# Substitutions in a nanobody against a YCII-related domain

The nanobody covers a patch of helix, loop and strand on a YCII-related domain-containing protein from Actinomycetes. The helix presents glycine and alanines, whose small size leaves the backbone accessible, and the neighbouring strands offer both nonpolar and polar groups.

Target sequence: MKYALVIFETDESRHRIRTDRVAHRAAYETWIGKIAAAGKLISGDALDTESASATTVRKTTEATPATVTYGPAHPGEETLGGWFVIDVADREEAVELAKGLGTLETIEIRPVLEGA

Starting nanobody sequence: EVQLVESGGGVVQPGGSLRLSCAASGFTIDKYVLYWYRQAAGIERELIASILPDGETYYVDSVKGRFTISRDNSENTMYLQMNSLRAEDTGLYYCAAFDVSRIFRGRKPYWGQGTLVTVSS

Computed backbone of the complex, before any changes:
């Protein structure tokens, strides 16, 4: 069953990245290497989390033009930083794998809608 | 150019042994997760064994205890020792390599061409 692990940078996780970027990357590489070696990694991408890299388009009604703003759709302390898609037995396995990441990002776990 | 080349396949009796090799060129295997997949006729390619850069290994239940994956970084080669072979082990065996440091954007593993293993009495 496929789950998305949606990664959000927090103030604490950004502080840790700035303090030791090499250790942060190594934690992700170790974690993903184990998931990949077990044949459970489907896909994943990292996003540029600098606020200037985001552009937001909003649409409210058909009668009004779309608005375009620079910055994330939901500015706040947590910043969308990327995601992974994994193939596991159930939600509880996805939760245990997410707990295994040795960094401080918030991970939101959602089942992927399958075309079945 | 990047290549993975499998060798060591052949015809063997049930209960026999084979050793497959996967030689890499154009990159060094030391920081890659390495895999063996097999594909039987009419079936999707299945992962059977993998080995991490630190030597930790994974096996599917159907080969556990019979197959051993190993790596030799100095020869840039991965191996699969297959013992106690069964008819259901017949298929095309592929090696693959995945760079964990590039898990984002362009996440295609490198793939070999395959080597055929036939287990028949």
């Amino acid at each position: 069953m496929k789950y998305a692990l949606v990664i959000f940078e927090t103030d604490e996780s950004r502080h840790r990245i700035r303090t030791d970027r090499v250790a942060h990357r190594a934690a992700y590489e170790t974690w993903i290497g184990k998931i990949a070696a077990a044949g459970k990694l489907i896909s994943g991408d990292a996003l540029d989390t600098e606020s200037a890299s985001a552009t937001t388009v909003r649409k409210t009604t058909e009668a009004t033009p779309a608005t375009v703003t620079y910055g994330p759709a939901h500015p706040g302390e947590e910043t969308l930083g990327g995601w992974f898609v994994i193939d596991v037995a159930d939600r509880e396995e996805a939760v245990e794998l997410a707990k295994g990441l040795g960094t401080l990002e918030t991970i939101e776990i959602r089942p992927v809608l399958e075309g079945a | 150019e990047v290549q993975l080349v499998e060798s060591g396949g052949g015809v063997v009796q049930p209960g026999g042994s084979l050793r497959l090799s996967c030689a890499a060129s154009g990159f060094t295997i030391d920081k890659y997760v390495l895999y063996w997949y097999r594909q039987a006729a009419g079936i999707e390619r299945e992962l059977i064994a993998s080995i991490l850069p630190d030597g930790e290994t994974y096996y599917v239940d159907s080969v556990k205890g019979r197959f051993t994956i190993s790596r030799d970084n100095s020869e840039n080669t991965m191996y699969l020792q297959m013992n106690s072979l069964r008819a259901e082990d017949t298929g095309l065996y592929y090696c693959a390599a995945f760079d964990v440091s590039r898990i984002f954007r362009g996440r295609k593993p490198y793939w070999g061409q395959g080597t055929l293993v036939t287990v028949s009495s």

Numbering is sequential along each chain, without an antibody scheme. The binder's CDR1 and CDR2 loops meet the target helix from G33 to A38, while CDR3 reaches across to target I32, L41, G44 to A46 and F84. All structures and outcomes here come from computational prediction of the interface, not from measurement. Each round modifies the template, the best design so far.

1. V100R, in CDR3, is predicted to weaken binding. Valine only grazes target E29 and G33, and with arginine the nanobody has no reliable placement. Although arginine could pair with the glutamate, it may be too long to fit so near the helix. The template keeps valine.

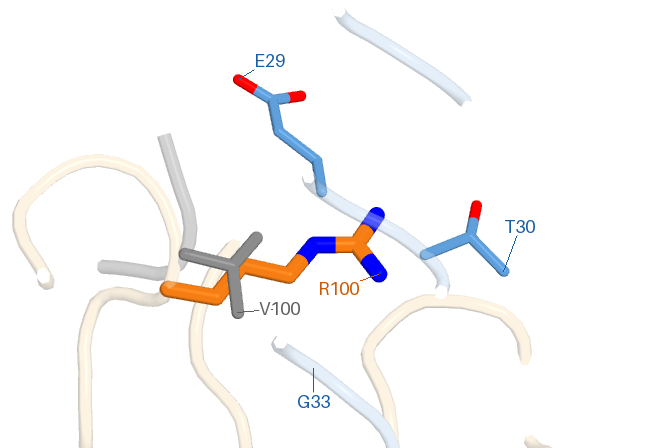
V100R beside target E29, T30 and G33, with the old side chain gray, the new one orange and target residues blue. Only one of the repeated predictions is pictured each time, with dashes for its possible hydrogen bonds; the discussion ignores those that don't recur across predictions.

2. Y35I in CDR1, L52F in CDR2 and R107N in CDR3 are together predicted to be damaging. In the template, Y35 hydrogen-bonds to the backbone of target A36, L52 lies against target G33, K34 and A37, and R107 has no lasting contact. The variant cannot be placed confidently, and no single substitution can be blamed. All are discarded.

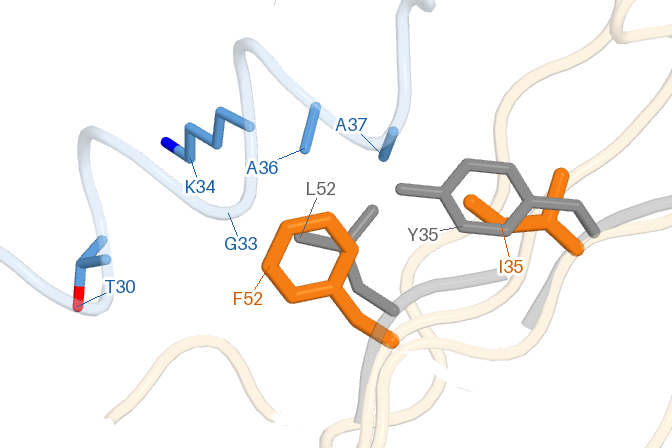
L52F and Y35I with target T30, G33, K34, A36 and A37.

3. Y35P, in CDR1, is predicted to be tolerated. Proline gives up the hydrogen bond and packing with target A36, while binder L52 loses target G33 and binder I103 loses target F84. The contacts do not explain why these losses cost so little. With no gain, the template stays.

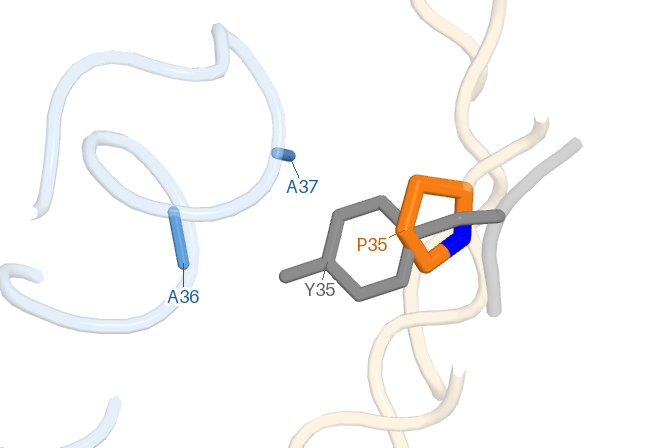
Y35P beside target A36 and A37.

4. With V100P, in CDR3, predicted binding is improved. Where valine brushes the helix, proline sits against target E29, I32 and G33. Binder S101 also gains contact with target E29, and binder I103 with target L41. The compact ring probably suits this close approach and may steady the loop. P100 enters the template.

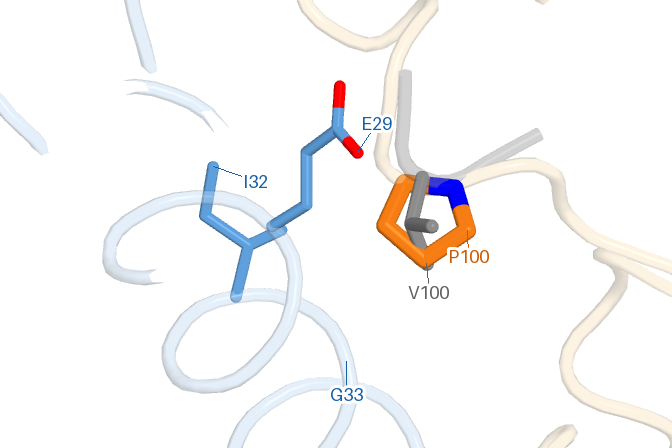
V100P with target E29, I32 and G33.

5. I103N, in CDR3, is predicted to be damaging. Isoleucine nestles among target I32, L41, G44 and F84, whereas asparagine only skims target D45. Binder F104 picks up target I32, but this does not compensate. A polar amide seems poorly matched to this hydrophobic patch, and isoleucine is retained.

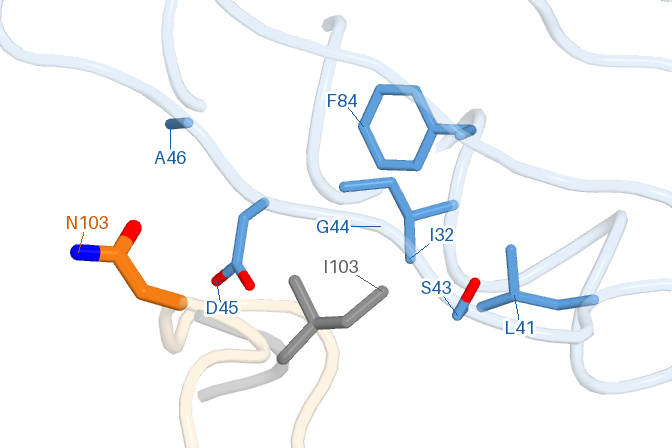
I103N with target I32, L41, S43 to A46 and F84.

6. L52D, in CDR2, reduces predicted binding. Leucine's packing against target K34 and A37 gives way to a salt bridge with K34. Binder D54 and E56 also pair with that lysine, while binder Y35 loses target A37. Carboxylates crowding around one charge may be poor compensation for lost nonpolar contact. Leucine stays.

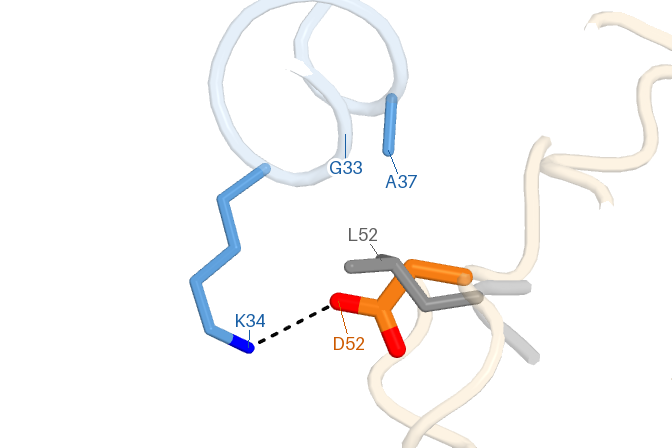
L52D beside target G33, K34 and A37.

7. S101N, in CDR3, is predicted to weaken binding. Serine rests against target E29, and the asparagine variant yields no dependable model of the complex. That contact alone does not explain why so modest a change matters. The template is unchanged.

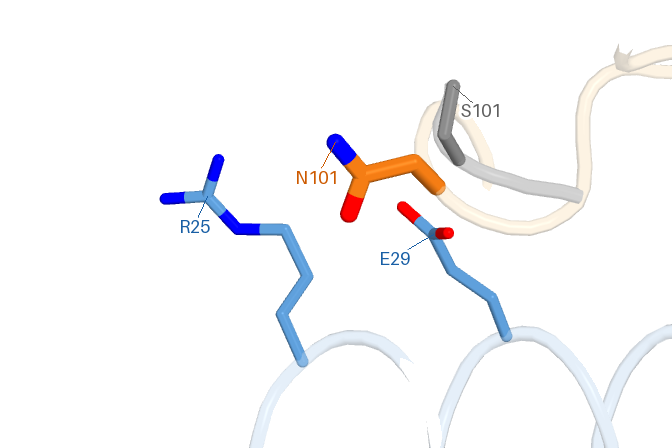
S101N with target R25 and E29.

8. V33S, in CDR1, is predicted to be severely damaging. Valine covers target G33 and A37, and with serine the binding arrangement becomes uncertain. A small hydroxyl side chain probably cannot supply the nonpolar bulk that fits over these small helix residues. Valine remains.

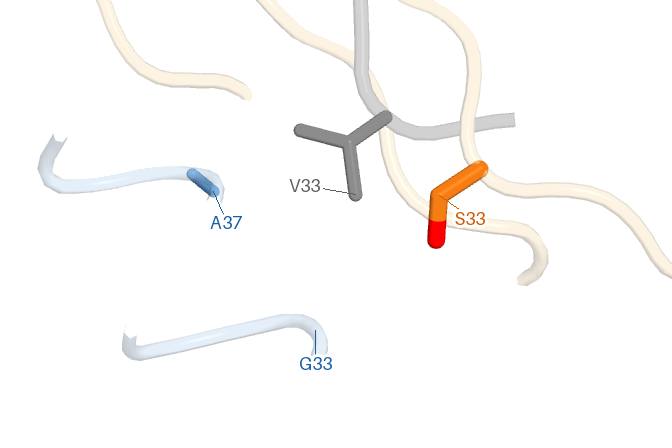
V33S beside target G33 and A37.

9. Combining V33M in CDR1 with S101F and F104W in CDR3 greatly reduces predicted binding. The original side chains contact the target helix and, in the case of binder F104, target G44, D45, A46 and F84. No convincing complex emerges for the variant. Every replacement is larger, so crowding is plausible, but their effects cannot be separated. None is kept.

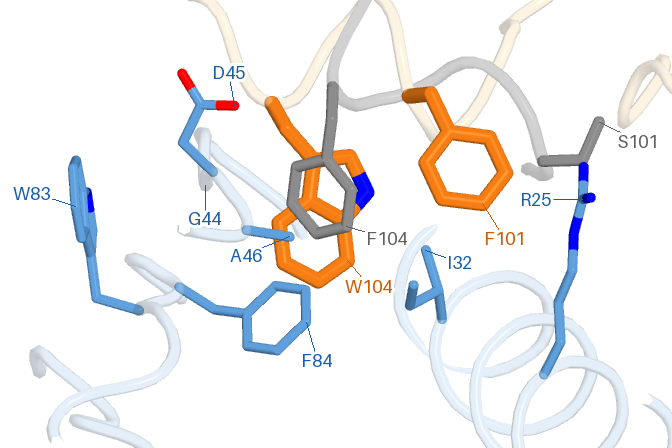
F104W and S101F with target R25, I32, G44 to A46, W83 and F84.

10. Y35F, in CDR1, is predicted to be advantageous. Removing the hydroxyl removes the hydrogen bond to the backbone of target A36, while the ring still lies against A36 and A37. The bond thus appears dispensable, although the contacts do not show why losing it helps. F35 is carried forward.

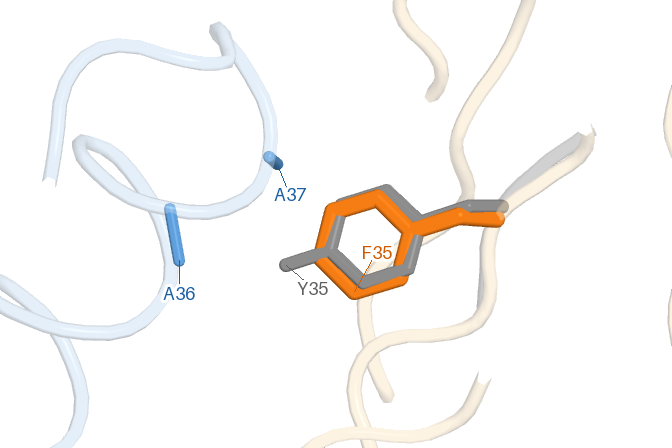
Y35F with target A36 and A37.

11. With F35M, predicted binding is reduced. The CDR1 ring's packing against target A36 and A37 dwindles to a faint touch of methionine on A36. Lost contact may contribute, but it cannot be the whole reason, given the tolerance of proline in round 3. The template keeps phenylalanine.

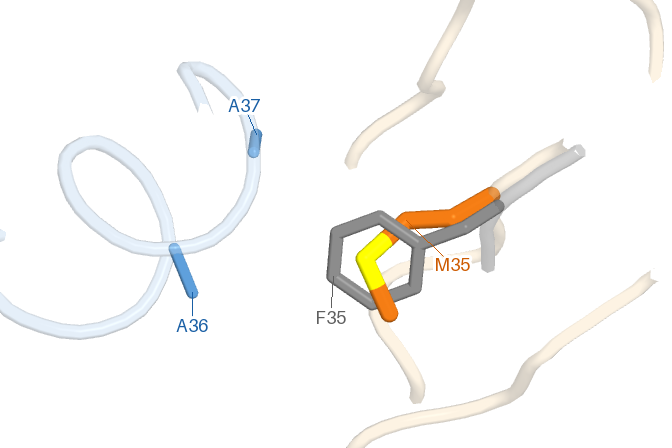
F35M beside target A36 and A37.

12. I103F, in CDR3, is predicted to strengthen binding. Phenylalanine preserves the contacts with target I32, L41 and F84 and extends to S43 and G44. Elsewhere, binder L52 gains target G33 and binder F98 loses target L41. The broad ring probably covers the hydrophobic patch more fully, consistent with the cost of asparagine here. F103 joins the template.

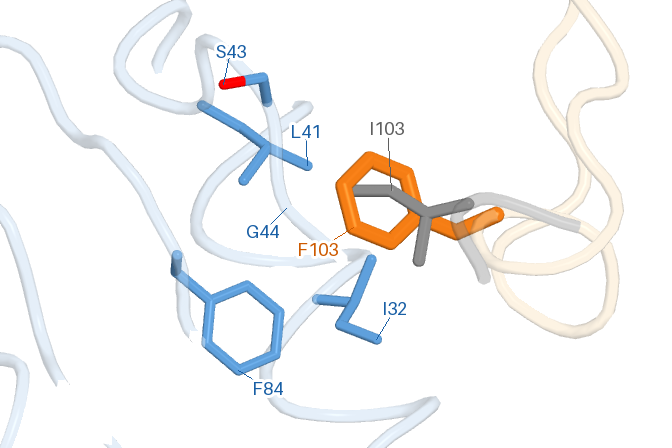
I103F with target I32, L41, S43, G44 and F84.

13. S101R, R105E and R107Y, all in CDR3, are jointly predicted to be advantageous. Binder R101 maintains serine's contact with target E29. Binder E105 has no persistent partner, but replaces a positive charge close to target R25. Binder Y107 reaches target L41, where arginine makes no stable contact. Reduced repulsion and added packing may both help, though neither is tested alone. All three are adopted.

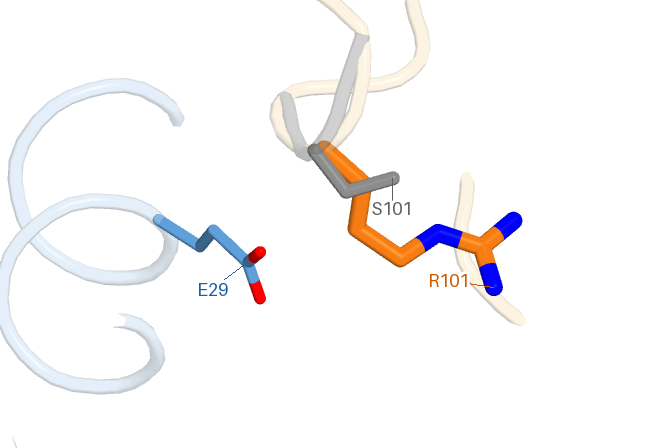
S101R beside target E29.

14. V33I, in CDR1, is predicted to weaken binding. Isoleucine contacts target G33 and A37 just as valine does. However, binder F98 loses target I32 and binder P100 loses target E29, while binder Y107 gains target I42. The extra carbon may nudge part of CDR3 off the helix. Valine is retained.

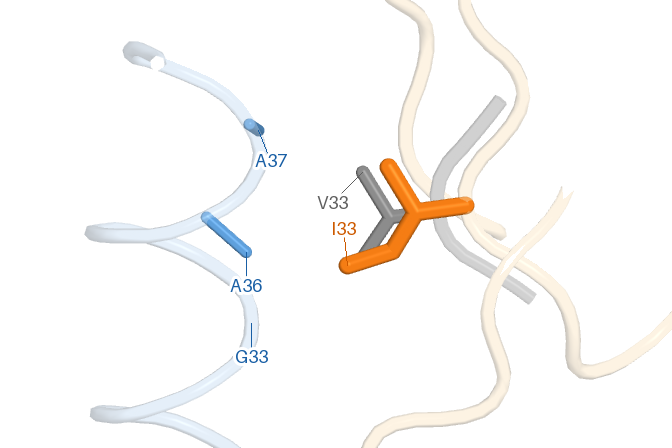
V33I with target G33, A36 and A37.

15. V33M on its own sharply reduces predicted binding. The CDR1 methionine adds target A36 to valine's contacts, but the nanobody shifts. Binder L47 now meets target A38 and G39, and binder F103 meets target Y28, while binder L52 leaves target K34 and A37 and binder F98 leaves target A36. The longer side chain seems to fit only by displacing its neighbours, and the template stands.

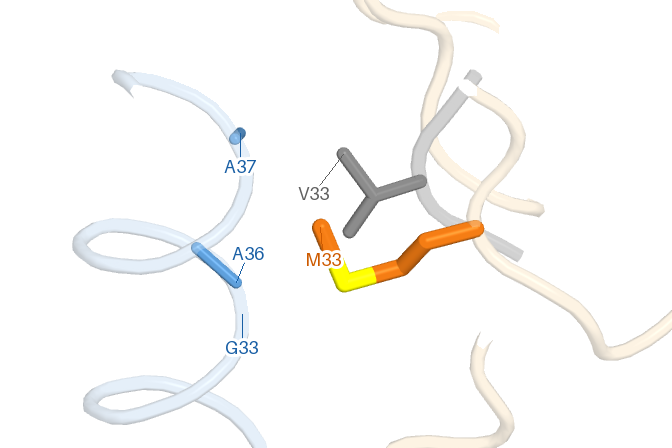
V33M beside target G33, A36 and A37.

16. F35Y, a reversion in CDR1, leaves predicted binding essentially unchanged. Tyrosine restores the hydrogen bond to target A36 and adds contact with A37, and binder Y107 gains target I42. Comparison with round 10 suggests that phenylalanine's advantage depends on the surrounding sequence. F35 stays.

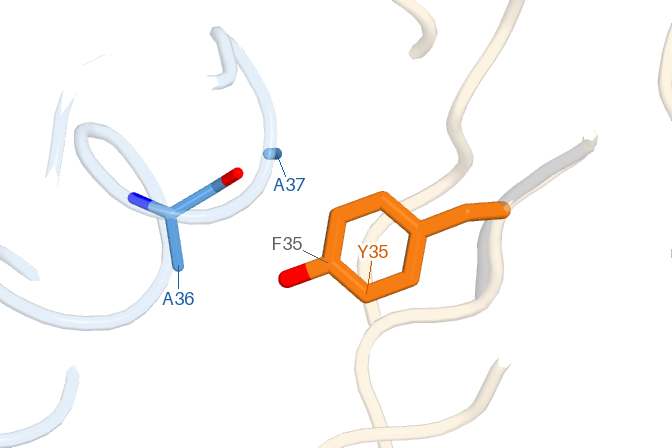
F35Y with target A36 and A37.

17. F104D, in CDR3, is predicted to be tolerated. Aspartate trades packing on target G44, D45, A46 and F84 for a salt bridge with target R25. Binder R101 gains a backbone hydrogen bond to that arginine, and binder F103 gains target R25 and Y28. Meanwhile, binder Y58 loses target A37, and binder P100 loses target I32 and G33. Gains and losses apparently balance, and the template keeps F104.

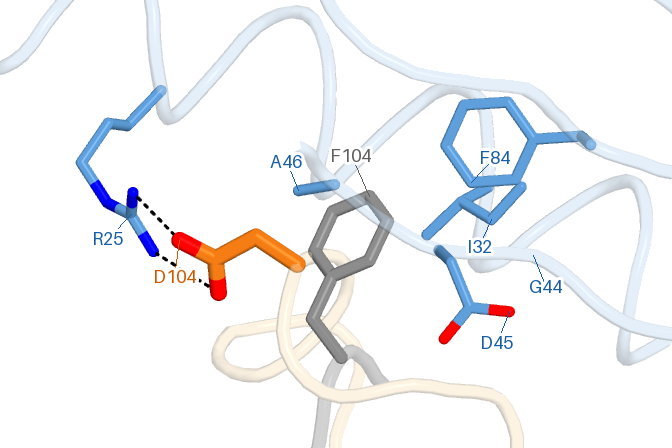
F104D with target R25, I32, G44 to A46 and F84.

18. F35R, in CDR1, is predicted to be strongly damaging. Arginine replaces the ring's packing against target A36 with a hydrogen bond to its backbone. Holding a charge against this alanine-rich surface probably costs more in lost hydration than the bond repays. The substitution is discarded.

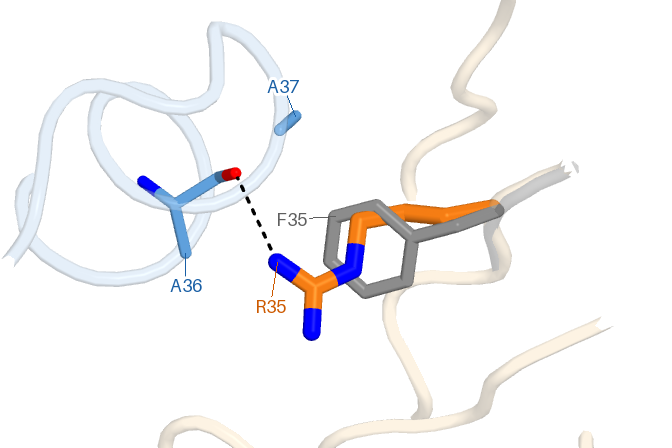
F35R beside target A36 and A37.

The best design is the template from round 13, carrying Y35F, V100P, S101R, I103F, R105E and R107Y. Its interface is modelled with confidence, and its predicted binding is greatly improved over the start.

Final nanobody sequence: EVQLVESGGGVVQPGGSLRLSCAASGFTIDKYVLFWYRQAAGIERELIASILPDGETYYVDSVKGRFTISRDNSENTMYLQMNSLRAEDTGLYYCAAFDPRRFFEGYKPYWGQGTLVTVSS

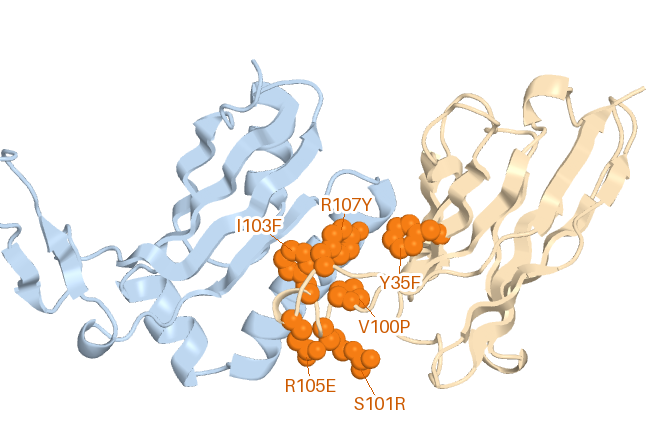
The final complex, with the target pale blue, the binder pale orange and side chains that differ from the start as orange spheres.

Against the target helix, the predictions favor closely fitting nonpolar side chains. Binder position 33 does best with valine over target G33 and A37, position 100 with proline against target E29, I32 and G33, and position 52 with leucine rather than aspartate. Binder position 35 suits phenylalanine or tyrosine, although proline is tolerated in the starting design. Binder S50, Y58 and F98 also contact the helix, but no alternatives are tested.

Toward the strands, the predictions favor phenylalanine at binder position 103, over target I32, L41 and F84, while binder position 104 accepts either phenylalanine packing or an aspartate salt bridge. Binder R101, E105 and Y107 are favored as a set. The binder substitutions to avoid, on these predictions, are serine or larger side chains at 33, methionine or arginine at 35, aspartate at 52, arginine at 100, and asparagine at 101 or 103.